Edits to a nanobody against a Streptomyces ricin B lectin domain-containing protein

Target, the Streptomyces protein or one domain of it: MKSTKNMKRLGLSAGALALGFSALVPTSPAQAAAGGTTFHLVNQATGKCLQMDWEGEKITQAKCKNTKKQWWGNWGGKLYSEYNRASWCMAHSGKEKALYARNCSDSQVWGWTSLKPNAKTSIASAKCGYLKVVDGKVKCGKRTGIGSEPGRKKMTWIIKY

Starting nanobody, numbered sequentially along the chain: QVQLVESGGGLVQTGDSLRLSCAASGRTFSDYVMGWFRQAPGKERELVAAINQDGSLTYYADFAKGRFTISRDNAKNMLYLRMSSLKPEDTAVYYCAALEGARGYQRAGAYDYWGQGTQVTVSS

A model of the two together, with the target as the first chain:
Amino acid sequence: MKSTKNMKRLGLSAGALALGFSALVPTSPAQAAAGGTTFHLVNQATGKCLQMDWEGEKITQAKCKNTKKQWWGNWGGKLYSEYNRASWCMAHSGKEKALYARNCSDSQVWGWTSLKPNAKTSIASAKCGYLKVVDGKVKCGKRTGIGSEPGRKKMTWIIKY
Amino acid sequence: QVQLVESGGGLVQTGDSLRLSCAASGRTFSDYVMGWFRQAPGKERELVAAINQDGSLTYYADFAKGRFTISRDNAKNMLYLRMSSLKPEDTAVYYCAALEGARGYQRAGAYDYWGQGTQVTVSS
Repeated sequence: MKSTKNMKRLGLSAGALALGFSALVPTSPAQAAAGGTTFHLVNQATGKCLQMDWEGEKITQAKCKNTKKQWWGNWGGKLYSEYNRASWCMAHSGKEKALYARNCSDSQVWGWTSLKPNAKTSIASAKCGYLKVVDGKVKCGKRTGIGSEPGRKKMTWIIKY
Repeated sequence: QVQLVESGGGLVQTGDSLRLSCAASGRTFSDYVMGWFRQAPGKERELVAAINQDGSLTYYADFAKGRFTISRDNAKNMLYLRMSSLKPEDTAVYYCAALEGARGYQRAGAYDYWGQGTQVTVSS
């Protein structure tokens, strides 16, 4: 089995957070992803936004709109929604299964391949794999579309501030 | 809308431990991300530690990791910072602060409410 250190292989989002912030620096992609702000995560295949509801509920996608349920933040690599006052984080329940809103102590760290605004990015957890939408459902697991553009879009996210 | 009062500062010696407290009054303490910041003479105010609304997420500056522990008691509206293995470079005024939401929790400029500060002085 290939190495499961996806955070290291998928970029430096979690590692870059160790550099801290300058109070006078304008928001940058690295600082935004480092917990300096919140963002939408738009799935490239569906055009819909990642959404968190209440504890115990599945992580979903929905038409993008200005709702706290769709404003995500990064706290040390854990992904929370402003709707839950940063109390619940996105957590996987195993490969190719649904994700859920769980207490952040029971959630996982997620890595990114790009933190730039509007860039196409992949998001992954070492124990589950890539965040994706398959058949309208949000899951994590194996890469989609090796050698296929439509499949690759299912695991591609666009960060919108 | 929330008032914050720090206590527990003082003069201690290198190697000592000290616990800072922050009493919150007003509404909805449990709705706030809380942070401890410090400011030494001639330096910018810097994050020491932050804790989310229910305590399930904590963050520590590199200098604090392994020596300091942030905690909160929402039933008593209290925030704490336990500091151990104190060094002269930990000498500073320590502030508690409250942030509505969690956006910008690592930056002093994002916090909405501040305490008056409590002085910690660590002698050789």

All structures and binding effects described here came from computation, not measurement.

The first mutant combined D54→N in the nanobody's CDR2 with Y105→I in CDR3. Neither original residue had known contacts, because the starting design could not be placed reliably on the target. The predicted interface was likely worse than the starting one. Removing a charge and an aromatic ring left the placement uncertain, and both edits were dropped.

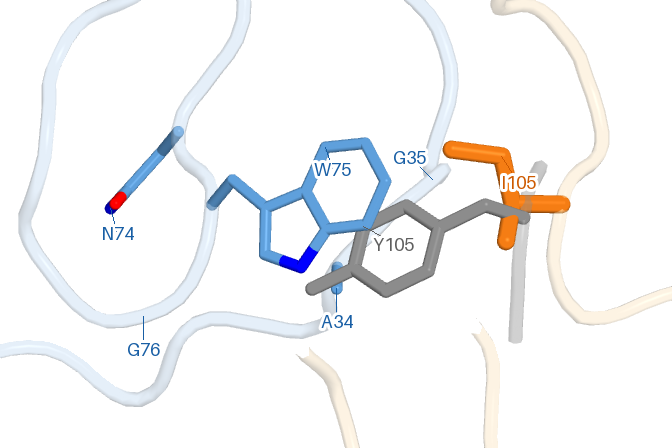
Y105→I near target G35, N74 and W75, with the old side chain gray, the new one orange and target residues blue. Each close-up shows one of several predicted models, with close polar atoms joined by dashes; the discussion ignores those that don't recur across predictions.

Y105→M was next made alone in the starting design. It was predicted to hurt binding. No dependable pose emerged, so contacts could not explain why flexible methionine fared worse than tyrosine.

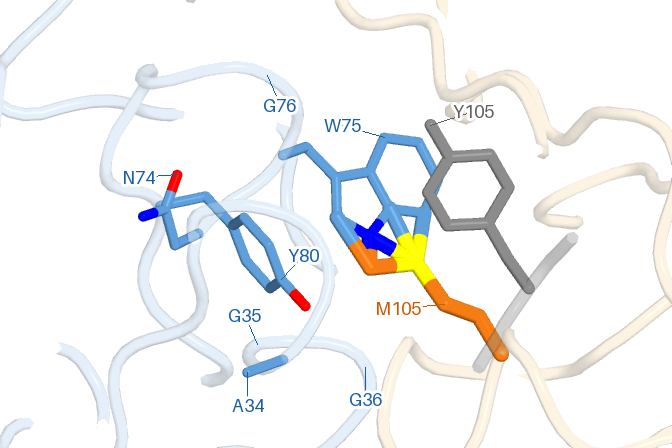
Y105→M near target G35, G36, W75 and Y80.

D31→I in CDR1 and Y105→L replaced an acid and the same tyrosine with branched hydrocarbon side chains. The modelled grip on the target loosened. The binding position stayed unresolved, and the starting design was retained.

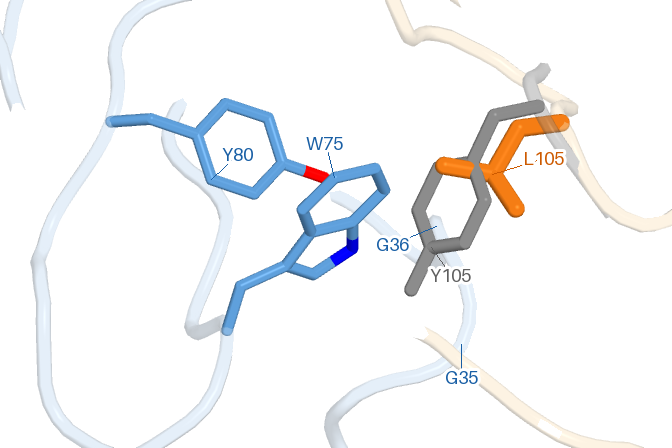
Y105→L near target G35, G36, W75 and Y80, with the old binder overlaid on the new pose.

R103→L and Q106→I exchanged polar CDR3 residues, also without established partners, for hydrophobic ones. The computed interface was likely poorer than that of the starting design. This mutant also lacked a credible placement, leaving the cause unknown.

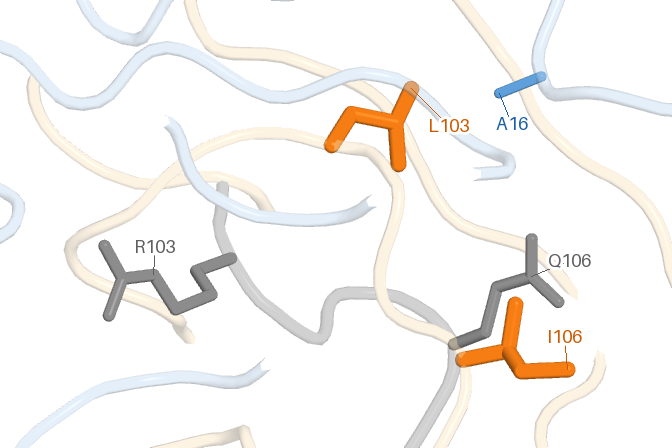
R103→L and Q106→I with target A16, the old binder overlaid on the new pose.

The next mutant joined L57→F and Y59→T in CDR2 to Y105→W, adding bulk at 57 and 105 and removing it at 59. The combination was predicted to weaken binding. With no trustworthy pose to explain the result, it too was set aside.

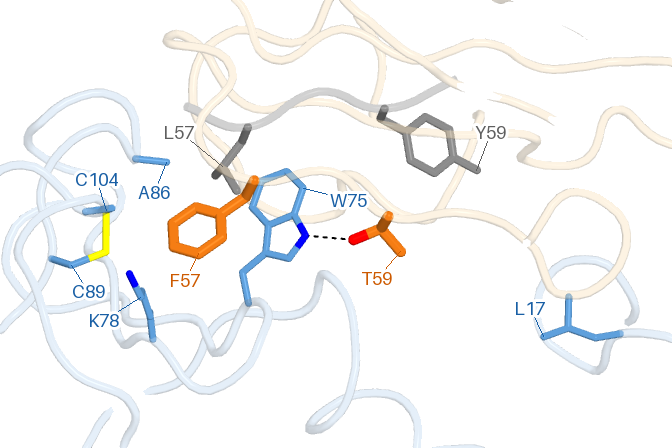
L57→F and Y59→T near target W75, K78, A86, C89 and C104.

R107→T replaced a long, positive CDR3 side chain of unknown contacts with a small, neutral one. The predicted grip tightened, and this mutant became the best design so far. The nanobody could now be placed, but T107 made no consistent contact with the target, so direct interactions did not explain the gain.

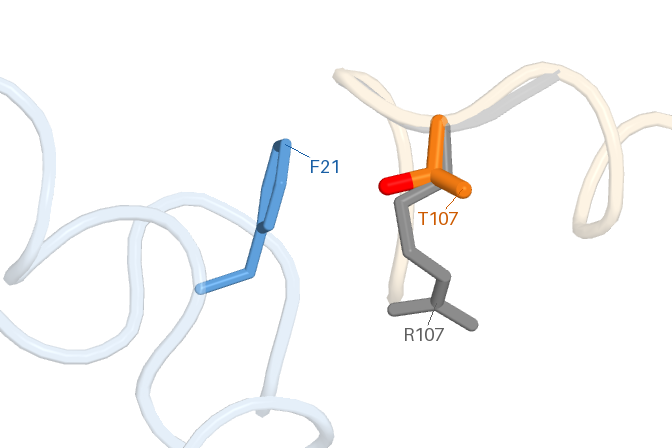
R107→T with target F21, the old binder overlaid on the new pose.

S30→V changed a CDR1 serine that only grazed target R85. The predicted interface was about equal to that of the best design so far. Although the pose shifted, valine also just brushed R85, suggesting a peripheral position. Serine was kept.

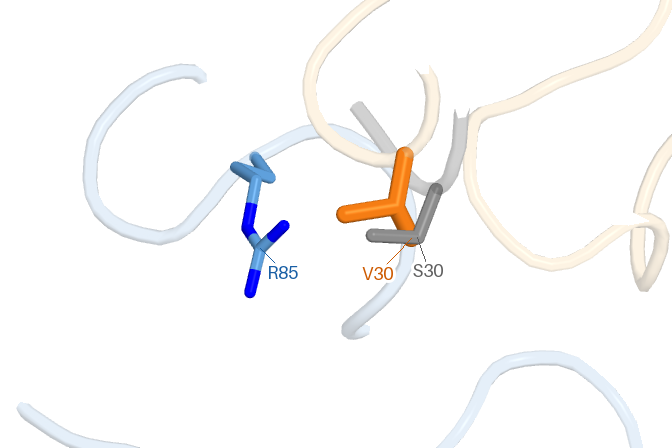
S30→V beside target R85.

Q53→R in CDR2 was combined with A102→G and R103→Y in CDR3. Q53 had lain against target R85 and hydrogen-bonded to its backbone, while A102 had rested on target Y80 and R103 on target T38. The edits were predicted to hurt binding severely, and were discarded. The pose became uncertain again. An arginine beside target R85 may have been repelled, or glycine may have loosened the loop, but no edit was isolated.

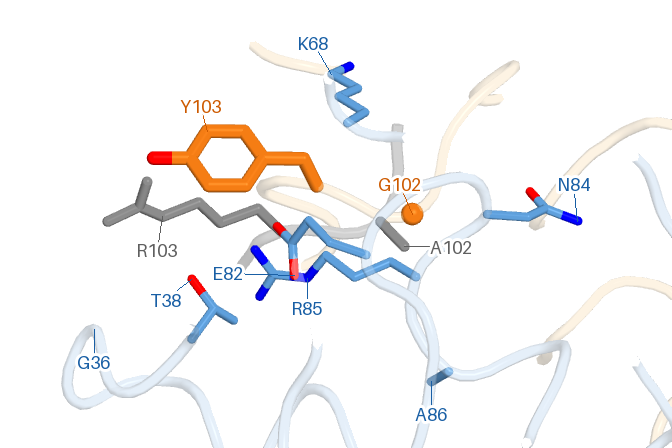
R103→Y and A102→G near target T38, E82 and R85.

V33→I added a carbon to a CDR1 residue that sat against target W75. The modelled grip tightened greatly, giving a new best design so far. I33 kept the W75 contact. Elsewhere, the nanobody's A102 gained a backbone hydrogen bond to target Y80 and contact with target R85, and its R103 gained a hydrogen bond to target T38. A fuller fit against the tryptophan probably helped seat the neighboring CDR3.

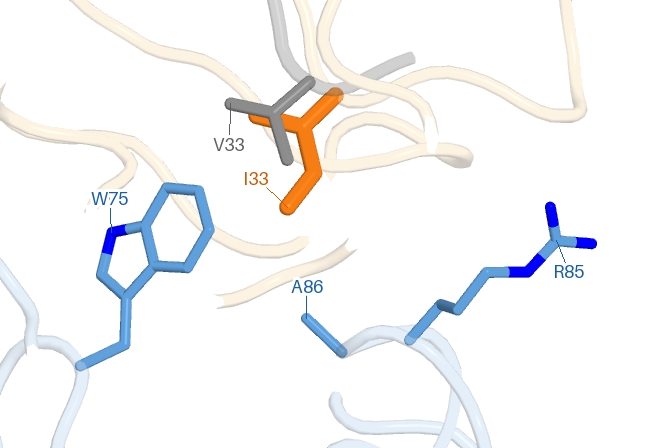
V33→I near target W75, R85 and A86.

L57→M and R103→N followed. L57 had touched target W75, K78 and C104, while R103 had hydrogen-bonded to target T38 and formed a salt bridge with target E82. The predicted interface was likely better than that of the best design so far, and both edits were kept. M57 additionally reached target A86 and C89, plausibly because its unbranched chain could extend further. N103 gave up the salt bridge but hydrogen-bonded to both the side chain and backbone of T38. Either edit could have driven the gain.

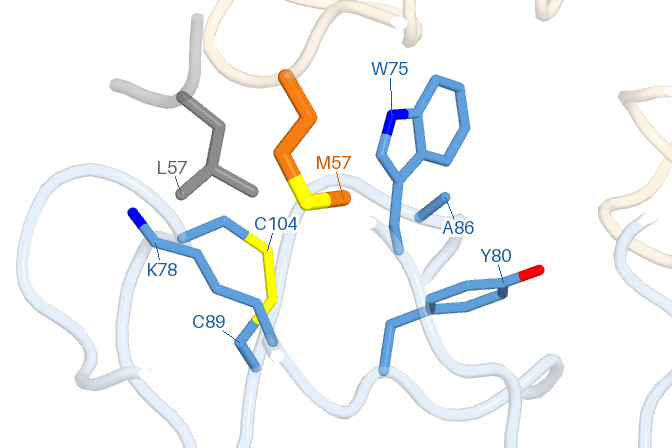
L57→M among target W75, K78, Y80, A86, C89 and C104.

I33→M was paired with Q106→N. I33 had pressed on target W75, and Q106 had lain along target G35 and G36, its backbone hydrogen-bonded to that of G35. The pair was predicted to reduce binding and was not kept. In the resulting, different pose, M33 only skimmed target W112 and N106 had no lasting partner. Losing the branched shape at 33 or shortening 106 may have unsettled the arrangement.

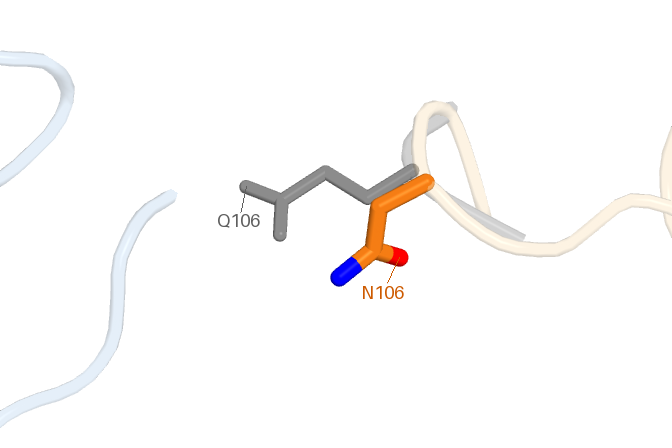
Q106→N, with the old binder overlaid on the new pose and no target residue near enough to draw.

S56→V, Y105→F and Q106→L each removed a polar group. S56 had touched target S105. The nanobody's Y105 had contacted target G36 and W75, and, like Q106, had shared a backbone hydrogen bond with target G35. The computed grip loosened, so the edits were dropped. These contacts survived and V56 added target C104, but the nanobody's Y59 lost target W75 and its A102 lost target E82. The more hydrophobic set may have slightly misaligned the loops.

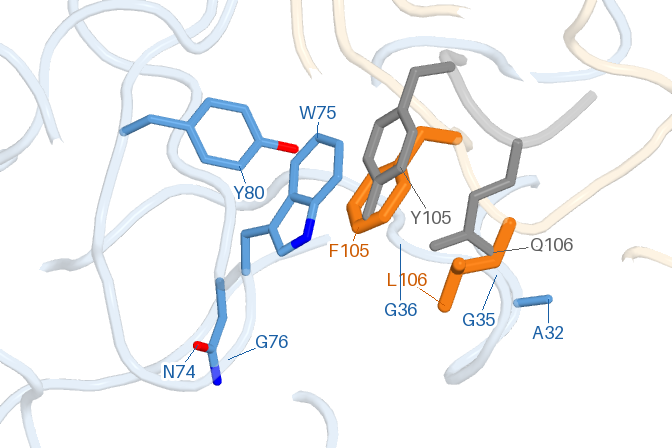
Y105→F and Q106→L near target G35, G36, W75 and Y80.

T58→D altered a CDR2 residue whose backbone hydrogen-bonded to target W75. The predicted interface was likely on a par with that of the best design so far. Aspartate preserved the bond, which needed no direct help from the side chain, and apparently added nothing. Threonine stayed.

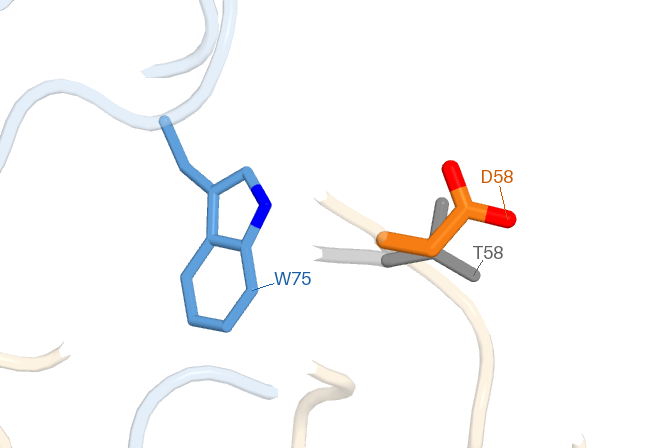
T58→D beside target W75.

S56→H, T58→I and Q106→F enlarged the residues that met target S105, W75 and the G35–G36 stretch, respectively. They were predicted to damage binding heavily and were rejected. H56 still touched S105, but I58 lost its backbone hydrogen bond and scarcely reached W75, while F106 lay on G35 without bonding to it. The added bulk possibly held the main chain away from the target, though each edit's share was unknown.

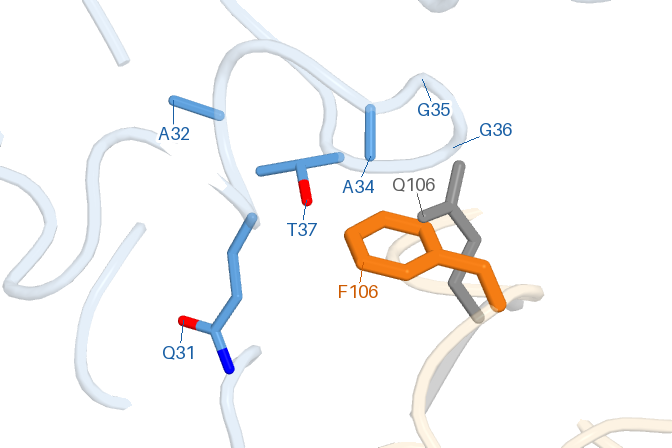
Q106→F near target A34, G35, G36 and T37.

Q53→P and Y59→F changed CDR2 residues that rested on target R85 and W75, respectively. The modelled grip strengthened, and both edits were carried forward. Each new residue kept its partner. In addition, the nanobody's I33 reached target A86 and the backbone of its E100 hydrogen-bonded to target R85. Proline may have stiffened the loop favorably, although its effect was not separated from the loss of the tyrosine hydroxyl.

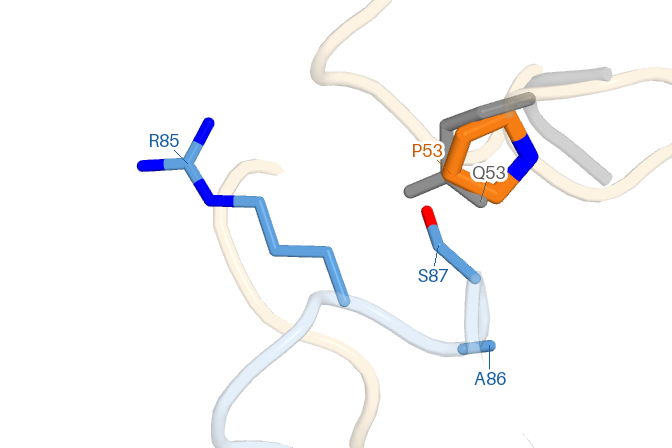
Q53→P near target R85, A86 and S87.

D54→P and F59→S were combined with T107→R, a return to the original arginine. D54 had grazed target S87, F59 had rested on target W75, and T107 had lightly touched target M7 and G35. The predicted interface was likely better than that of the best design so far, and all were kept. P54 settled against S87, and S59 still contacted W75. R107 lay on G35 and hydrogen-bonded to target T37 and the backbone of target A34. Arginine's reach may have become useful only once other edits had settled the pose, but its contribution was not isolated.

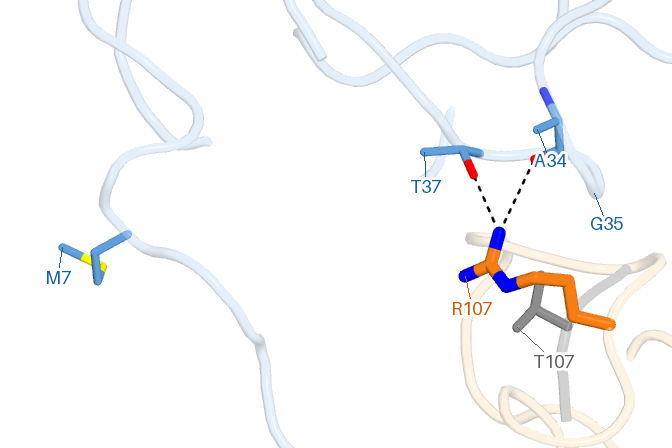
T107→R near target M7, A34, G35 and T37.

That mutant was the best overall, with a confidently modelled interface and far better predicted binding than the start. It carried V33→I, Q53→P, D54→P, L57→M, Y59→S and R103→N.

Final design: QVQLVESGGGLVQTGDSLRLSCAASGRTFSDYIMGWFRQAPGKERELVAAINPPGSMTSYADFAKGRFTISRDNAKNMLYLRMSSLKPEDTAVYYCAALEGANGYQRAGAYDYWGQGTQVTVSS

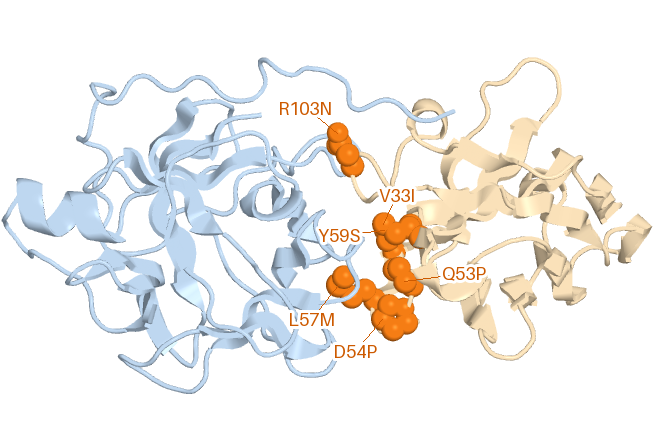
The final complex, with the target pale blue, the binder pale orange and side chains differing from the start as orange spheres.

Overall, the predictions favored enclosing target W75 with nanobody residues 33, 50, 52, 57, 58, 59 and 105. Branched, hydrophobic isoleucine at 33 gave the clearest single-edit gain. With support only from combined edits, they also favored flexible methionine at 57, reaching target K78, Y80, C89 and C104, and prolines at 53 and 54 against target R85 and S87. Position 59 did not need a ring.

In CDR3, the predictions favored small A102 against target Y80, polar N103 at target T38, and backbone hydrogen bonds from G104, Y105 and Q106 to target G35 and G36, with long, polar R107 alongside in the final pose. They disfavored every mutant that replaced Y105 or Q106, although most carried other edits. The combinations they penalized most were added bulk at 56, 58 and 106, which cost backbone hydrogen bonds, and arginine at 53 with glycine at 102 and tyrosine at 103.